# Nanobody changes against the immunity protein Imm1

An exposed tryptophan is the most distinctive feature of this site: a broad, flat aromatic side chain on a β-strand, with acidic residues, small loop residues and a greasy patch around it. It belongs to the target, the immunity protein Imm1 from Eubacteriales, and the binder is a nanobody (a single-domain antibody). Immunity proteins generally protect bacteria from toxins. Nothing here is measured in a lab: the structures are computed, and each effect is called from how a structure prediction model rates the interface.

Target, Imm1: MLVCANNGNFPANDKDELKTALNAACGEIWLGEGTDSYPCMAILCCEDGASINYFESEGGTAYVSIGDKTRHGTIDVNIDGEVYQLSRGQIVPEEKILEIAEAFMNEMKLPECVEWEKI

Binder, starting design: EVQLQASGGGFVQPGGSLRLSCAASGYSYNYLAIGWFRQAPGKEREFVSAIEILRRGNTYYADSVKGRFTISRDNSKNTVYLQMNSLRAEDTATYYCAPLRGNLEEWKRGDYDYWGQGTQVTVSS

Predicted structure:
Amino acid sequence: MLVCANNGNFPANDKDELKTALNAACGEIWLGEGTDSYPCMAILCCEDGASINYFESEGGTAYVSIGDKTRHGTIDVNIDGEVYQLSRGQIVPEEKILEIAEAFMNEMKLPECVEWEKI
Amino acid sequence: EVQLQASGGGFVQPGGSLRLSCAASGYSYNYLAIGWFRQAPGKEREFVSAIEILRRGNTYYADSVKGRFTISRDNSKNTVYLQMNSLRAEDTATYYCAPLRGNLEEWKRGDYDYWGQGTQVTVSS
């Protein structure tokens, strides 16, 4: 597993290394077997947690996390000069991020510990 | 909702170049990519090119434009560009940009409800 971020690439091969890598990563965070491999996940952190995307293949099916469906509107995040509008209903809480990332690292498929919406 | 504005069209001779711009008021993560489509009079709207929103930024092209058109994104301006080189008469069309959802096959079909204003490209001697 490779954690790719704006500030570097961090290998992770167990839960402890994954936690260390996610804590060190800044900006737009990508999980995968390499920098251009599939499946992969993107983690976009904000004040309330993160919006998470899962990409099955290049040009193929993609998914976004479902957090609290009762939340409406958007939150703007700035990552290295790029502004991203995240839907508030897609944000999972901070404590779920490692759980989702670990499930992906272990199984290399869409994590079942959270709900997903196909995009 | 995301509002996309296409611009940069004009009149050009065959073999010429134009750069189209697609400016967004912001990006929504309800879509994967921004794409260009075109529609000539009497024809159906067709897929031209797409670029993924996130940092990996994969690009996609219709066969008819590969090698002549280049899609790119300026991260600091929330703007997607379509550089069109070696233009031909058959490239004459109204060009539209749109947010893309689903997979590549769905993008190519162009069955989206949202279309911004287009920009006219006319290639004629």
């Amino acid at each position: 597993m490779l954690v790719c971020a704006n500030n570097g690439n961090f290998p992770a091969n167990d839960k402890d290394e994954l936690k260390t890598a996610l804590n060190a990563a800044c900006g737009e965070i990508w999980l995968g077997e390499g920098t251009d491999s599939y499946p992969c996940m993107a983690i976009l952190c904000c004040e309330d947690g993160a919006s998470i995307n899962y990409f099955e293949s290049e040009g193929g099916t993609a998914y976004v996390s479902i957090g609290d469906k009762t939340r409406h509107g958007t939150i703007d995040v700035n990552i290295d000069g790029e502004v991203y509008q995240l839907s508030r209903g897609q944000i999972v809480p901070e404590e779920k991020i490692l759980e989702i990332a670990e499930a992906f690292m272990n199984e290399m498929k869409l994590p079942e510990c959270v709900e997903w919406e196909k995009i | 909702e995301v509002q996309l504005q296409a611009s940069g069209g004009g009149f050009v001779q065959p073999g010429g170049s134009l750069r189209l711009s697609c400016a967004a008021s912001g990006y929504s993560y309800n879509y994967l990519a921004i794409g260009w489509f075109r529609q000539a009079p009497g024809k159906e709207r067709e897929f031209v090119s797409a670029i993924e929103i996130l940092r990996r930024g994969n690009t996609y092209y219709a066969d008819s434009v590969k090698g002549r058109f280049t899609i790119s994104r300026d991260n600091s301006k929330n703007t997607v560009y379509l550089q069109m080189n070696s233009l031909r008469a058959e490239d004459t069309a109204t060009y539209y940009c749109a947010p893309l959802r689903g997979n590549l096959e769905e993008w190519k079909r162009g069955d989206y409800d949202y279309w911004g204003q287009g920009t006219q490209v006319t290639v004629s001697s």

Numbering runs sequentially along each chain shown, so binder positions do not follow an antibody scheme. The tryptophan is target Trp30. In the starting model, binder Leu54 and Arg56, both in CDR2, pack against it. CDR1 runs along the target strand around Gln85, and CDR3 reaches the loop at Gly59 and Gly60 and the chain end at Ile119. Each mutant below is compared with the template, meaning the best design up to that point.

Mutant 1: R101D, in CDR3. This change is expected to hurt, so the template stays as it is. In the template, binder Arg101 packs against target Ile119 at the chain end. Asp101 has no reliably modelled position there. The change both shortens the side chain and reverses its charge, and the contacts do not say which matters more.

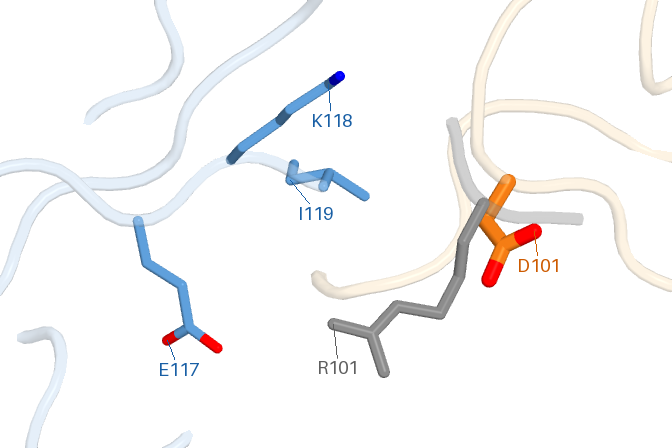
Close-up of R101D, with the old side chain in gray, the new one in orange, and target residues Glu117, Lys118 and Ile119 in blue. Each close-up shows one of several predicted models, with close polar atoms joined by dashes; the discussion ignores those that don't recur across predictions.

Mutant 2: N30D, in CDR1. No real difference is expected from this one, and the template is kept. Binder Asn30 hydrogen-bonds to target Gln90, while Asp30 holds no lasting contact with the target. Away from the change, the salt bridge between binder Arg73 and target Glu82 also disappears. Neither loss shows up in the predicted outcome, which suggests that this edge of the interface contributes little.

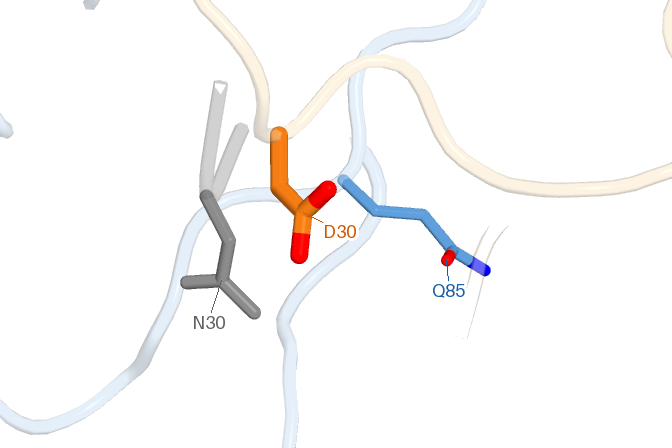
Close-up of N30D, with the old binder laid onto the new pose and target residue Gln85 in blue.

Mutant 3: L54G, in CDR2. The change is expected to help, and the mutant becomes the new template. Leu54 packs on target Trp30, Phe55 and Tyr84; Gly54 only grazes Glu28 and Tyr84. Meanwhile, neighbouring binder Arg55 gains packing on Ala5 and a side-chain hydrogen bond to the backbone of Cys4, and binder Tyr27 gains a backbone-to-backbone hydrogen bond with Val83. A likely reason is size: without the bulky leucine, its neighbours may settle closer to the target.

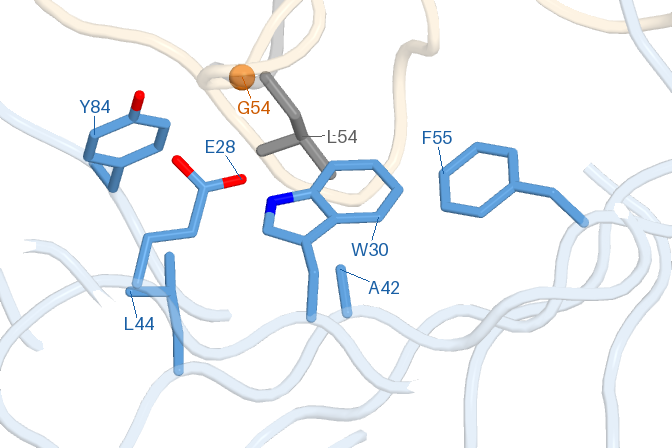
Close-up of L54G, with target residues Glu28, Trp30, Ala42, Leu44, Phe55 and Tyr84 in blue.

Mutant 4: N103L, in CDR3. A large loss is expected, and the template is unchanged. Binder Asn103 packs on target Gly60, in a loop. Leu103 cannot be placed with any confidence. Leucine is about as large as asparagine but greasy rather than polar, so polarity is the probable problem beside this loop.

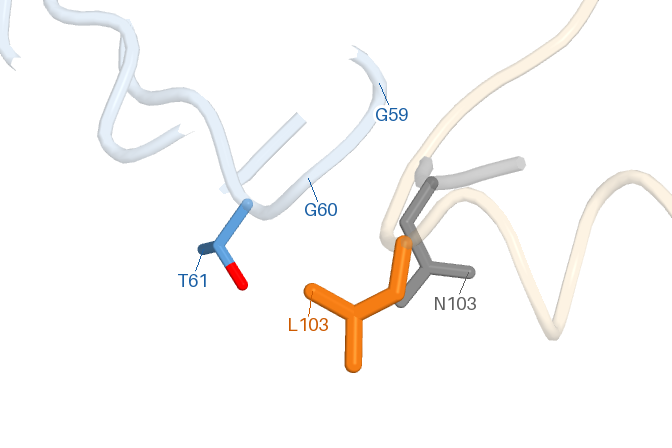
Close-up of N103L, with target residues Gly59, Gly60 and Thr61 in blue.

Mutant 5: N103T, at the same CDR3 position. Here the change is expected to help, and the template now carries Thr103 along with Gly54. The listed contact is the same before and after: both side chains pack on target Gly60. Threonine is a little smaller and still polar, which may suit the spot, but the contacts themselves do not explain the gain.

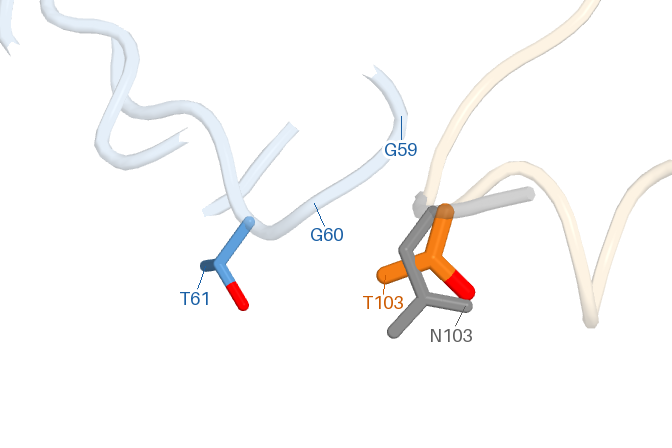
Close-up of N103T, with target residues Gly59, Gly60 and Thr61 in blue.

Mutant 6: R101G, back at the CDR3 position next to the target's chain end. It is expected to hurt badly and is dropped. Arg101 packs on Ile119, whereas Gly101, with no side chain, scarcely meets it. Contacts are also lost further away: binder Tyr29 no longer packs on Ser51 or Leu86, and binder Asn78 no longer packs on Val83. With so much shifting at once, the loss cannot be pinned on the Ile119 contact alone.

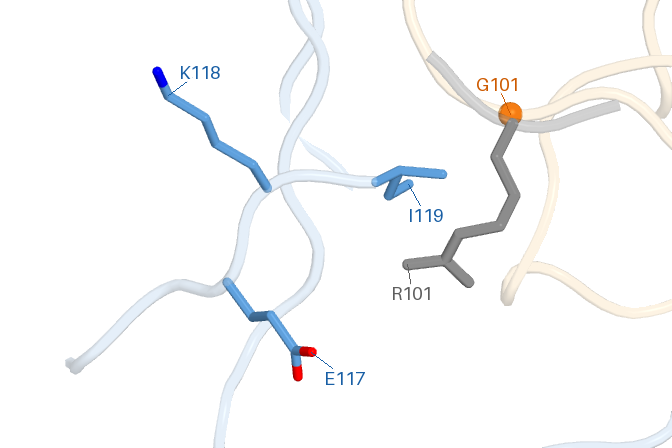
Close-up of R101G, with target residues Glu117, Lys118 and Ile119 in blue.

Mutant 7: Y27D, in CDR1. Expect this change to hurt badly; the template stands. Tyr27 packs on target Glu82 and Tyr84, and its backbone hydrogen-bonds to the backbones of Val83 and Gln85. Asp27 has no dependable position in the model. The aromatic ring is gone, and a negative charge now sits where the tyrosine lay against acidic Glu82, so repulsion probably adds to the lost packing.

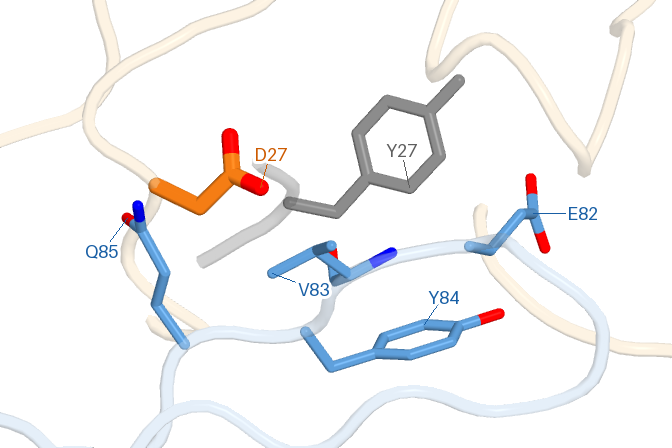
Close-up of Y27D, with the variant laid onto the earlier design's pose and target residues Glu82, Val83, Tyr84 and Gln85 in blue.

Mutant 8: R101H, in CDR3. This change, too, is expected to hurt badly, and it is not carried forward. Yet His101 still packs on target Ile119, just as Arg101 does, and binder Arg55 even gains packing on Trp30. The contacts do not explain the result. Histidine is shorter than arginine and less firmly charged, but whether either property is the cause remains open.

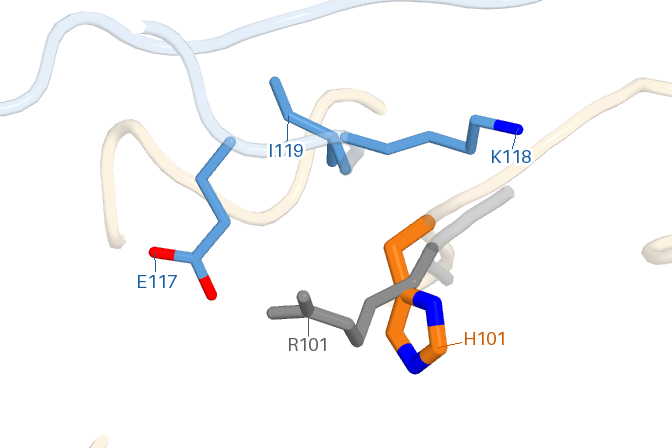
Close-up of R101H, with target residues Glu117, Lys118 and Ile119 in blue.

Mutant 9: R55G, in CDR2. The predicted effect is a large loss, and the template keeps its arginine. The Arg55 side chain hydrogen-bonds to the backbones of target Cys4 and Glu28 and packs on Ala5 and Glu28, while its own backbone also hydrogen-bonds to Glu28. Gly55 merely brushes Glu28 and Trp30. Binder Tyr27 and Tyr29 lose contacts as well. Glycine has neither the length nor the positive charge that arginine brings to acidic Glu28, which probably accounts for much of the drop.

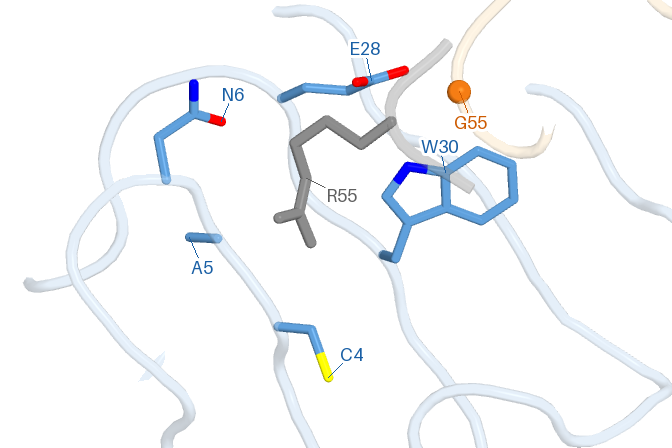
Close-up of R55G, with target residues Cys4, Ala5, Asn6, Glu28 and Trp30 in blue.

Mutant 10: G26K, at the start of CDR1. The change is expected to help, and Lys26 joins the template. Gly26 hardly reaches target Val83 and Gln85. Lys26 packs on both, and on Asp76, with which it also forms a salt bridge. Elsewhere, binder Arg55 gains packing on Trp30. The likely reason is charge: a long, positive side chain now meets an acidic residue that glycine could not reach.

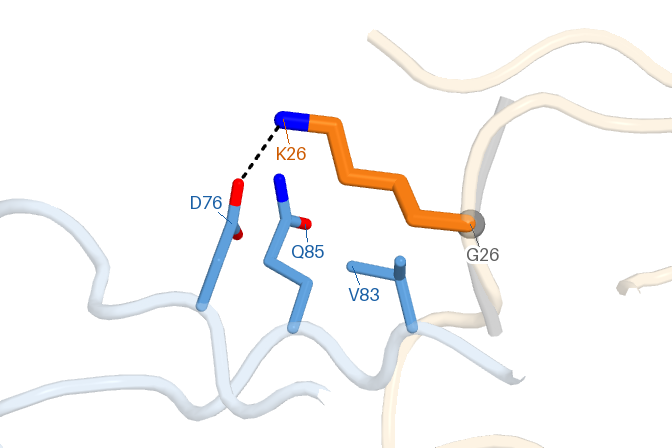
Close-up of G26K, with target residues Asp76, Val83 and Gln85 in blue.

Mutant 11: I53V, in CDR2. It is expected to hurt, so the template holds on to isoleucine. Both side chains pack on target Tyr84. Binder Asn75 gains a backbone-to-backbone hydrogen bond with Glu82, while binder Arg55 loses its packing on Trp30. Valine is smaller than isoleucine by one carbon and may fill the space beside Tyr84 less well, though the listed contact does not show a difference.

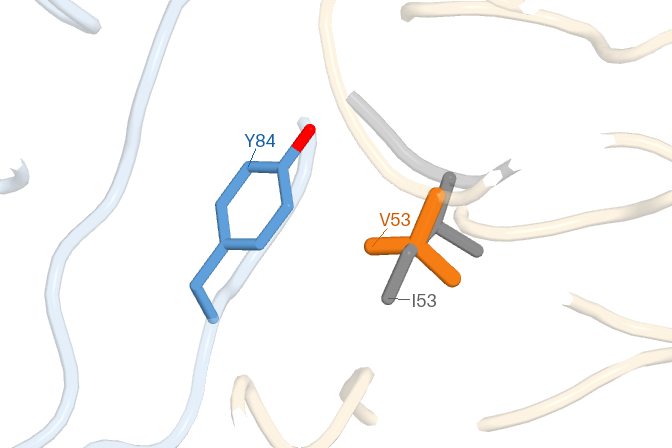
Close-up of I53V, with target residue Tyr84 in blue.

Mutant 12: K26Q, in CDR1. This change is expected to hurt, and Lys26 stays in the template. Gln26 still packs on target Val83 and Gln85, but the packing on Asp76 and the salt bridge with it are gone. Glutamine is polar but uncharged, so the comparison points to the positive charge, and not just a longer side chain, as what matters opposite Asp76.

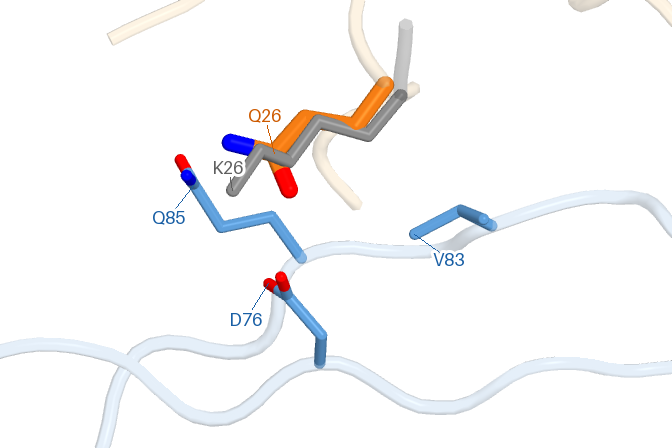
Close-up of K26Q, with target residues Asp76, Val83 and Gln85 in blue.

Mutant 13: G54L, in CDR2, which puts leucine back into a template that now also has Lys26 and Thr103. The change is expected to hurt badly and is rejected. On paper Leu54 does more than Gly54: it packs on target Glu28, Trp30, Phe55 and Tyr84, where glycine hardly touches the target. But binder Arg55 loses its packing on Ala5, and binder Leu32 its packing on Phe55. As in mutant 3, leucine's bulk seems to cost its neighbours more than its own contacts return.

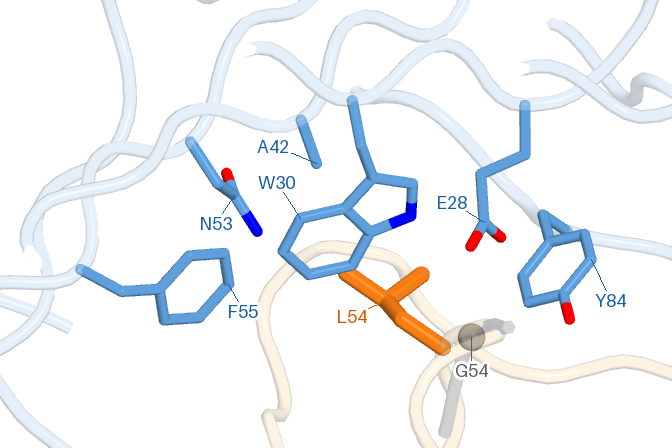
Close-up of G54L, with target residues Glu28, Trp30, Ala42, Asn53, Phe55 and Tyr84 in blue.

Mutant 14: L32D, in CDR1. A large loss is expected here, and the template does not change. Leu32 packs on target Phe55, Ala62 and Ile119, a greasy patch. Asp32 has no trustworthy placement in the model. A charged side chain has little to gain among such nonpolar neighbours, which is the probable reason.

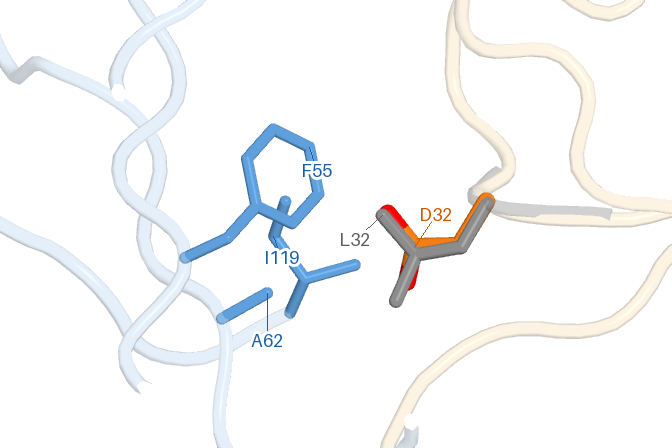
Close-up of L32D, with the variant laid onto the earlier design's pose and target residues Phe55, Ala62 and Ile119 in blue.

Mutant 15: T103N, in CDR3, the reverse of mutant 5 in the current template. It is expected to make almost no difference, and Thr103 is kept. Both side chains pack on target Gly60. With Asn103, binder Asn58 gains packing on Glu58, and binder Arg73 gains a hydrogen bond to Tyr84. Threonine's earlier advantage therefore does not show in this template, and the contacts do not tell why.

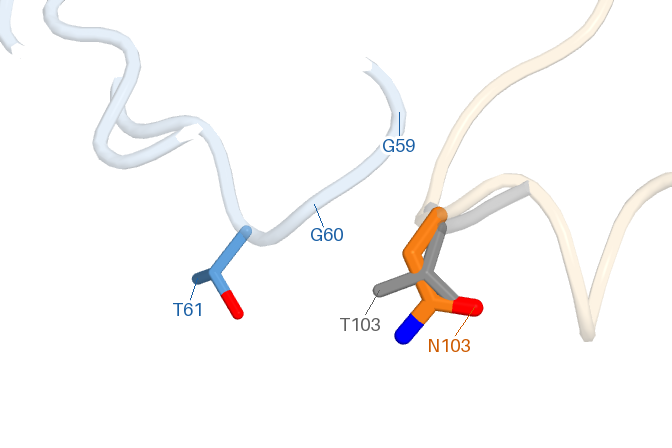
Close-up of T103N, with target residues Gly59, Gly60 and Thr61 in blue.

Mutant 16: R101S, in CDR3. The outcome is expected to be about level, and the template keeps Arg101. Arg101 packs on target Ile119; Ser101 scarcely touches it. Since losing most of this contact costs nothing here, it cannot by itself explain the losses with Asp, Gly and His. Serine is small and polar, and the position appears to accept that.

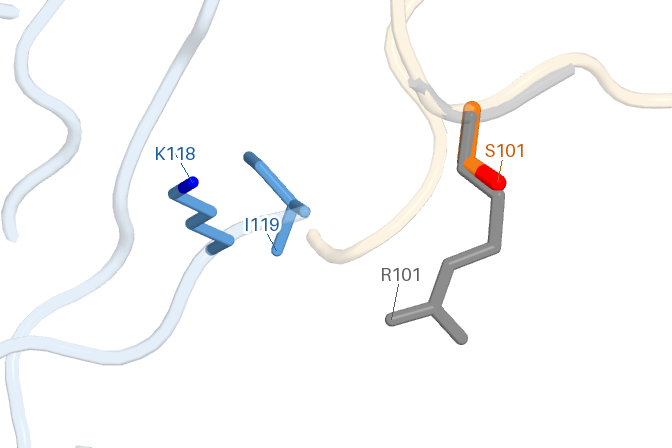
Close-up of R101S, with target residues Lys118 and Ile119 in blue.

Mutant 17: T103E, in CDR3. Neither help nor harm is expected, and Thr103 remains. Glu103 packs on target Gly60 and Thr61 and adds a hydrogen bond to Thr61, while the side chain of binder Arg55 gains a hydrogen bond to the backbone of Ala5. These extra contacts bring no predicted gain, though they do show that a longer, charged side chain is tolerated beside this loop.

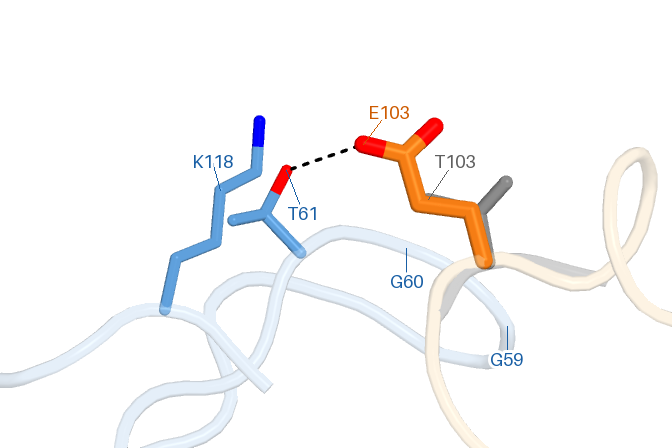
Close-up of T103E, with target residues Gly59, Gly60, Thr61 and Lys118 in blue.

The best design overall is thus the starting nanobody with G26K, L54G and N103T, and it is predicted to be far better than the start.

Final design: EVQLQASGGGFVQPGGSLRLSCAASKYSYNYLAIGWFRQAPGKEREFVSAIEIGRRGNTYYADSVKGRFTISRDNSKNTVYLQMNSLRAEDTATYYCAPLRGTLEEWKRGDYDYWGQGTQVTVSS

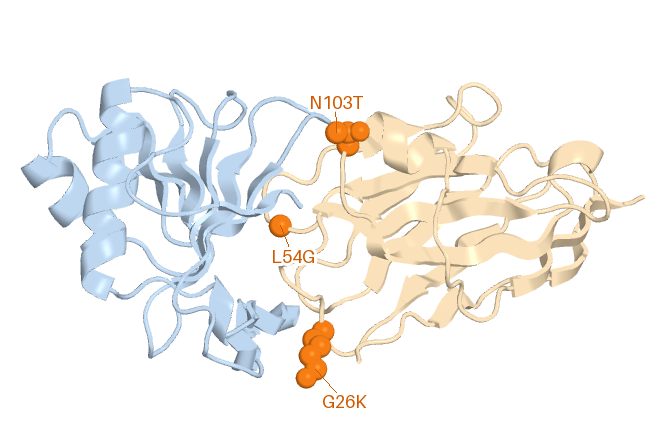
The whole final complex, with the target in pale blue, the binder in pale orange, and the side chains that differ from the start as orange spheres.

What this target wants from a binder, as far as the predictions go, is a few well-matched side chains rather than the most contacts. At position 26 they favor lysine, whose positive charge pairs with target Asp76; glutamine keeps some packing but falls short. At 27 they favor tyrosine over an acid beside Glu82. At 32 they favor a greasy side chain for the patch of Phe55, Ala62 and Ile119, and a charge there is best avoided. In CDR2, isoleucine is preferred to valine at 53 against Tyr84, and arginine at 55 anchors the binder near Cys4, Ala5 and Glu28. Between them, position 54 favors glycine: leucine does worse in both templates despite touching more of the target.

CDR3 is less clear-cut. Position 103 favors polar side chains and disfavors leucine, but threonine's lead over asparagine appears in only one of two templates. Position 101 accepts arginine or serine, while aspartate, glycine and histidine are disfavored for reasons the contacts leave open. At position 30, asparagine and aspartate come out level. Other modelled contacts, such as those of binder Arg56 around Trp30 and the neighbouring loop, are never tested by a change, so their importance remains an assumption.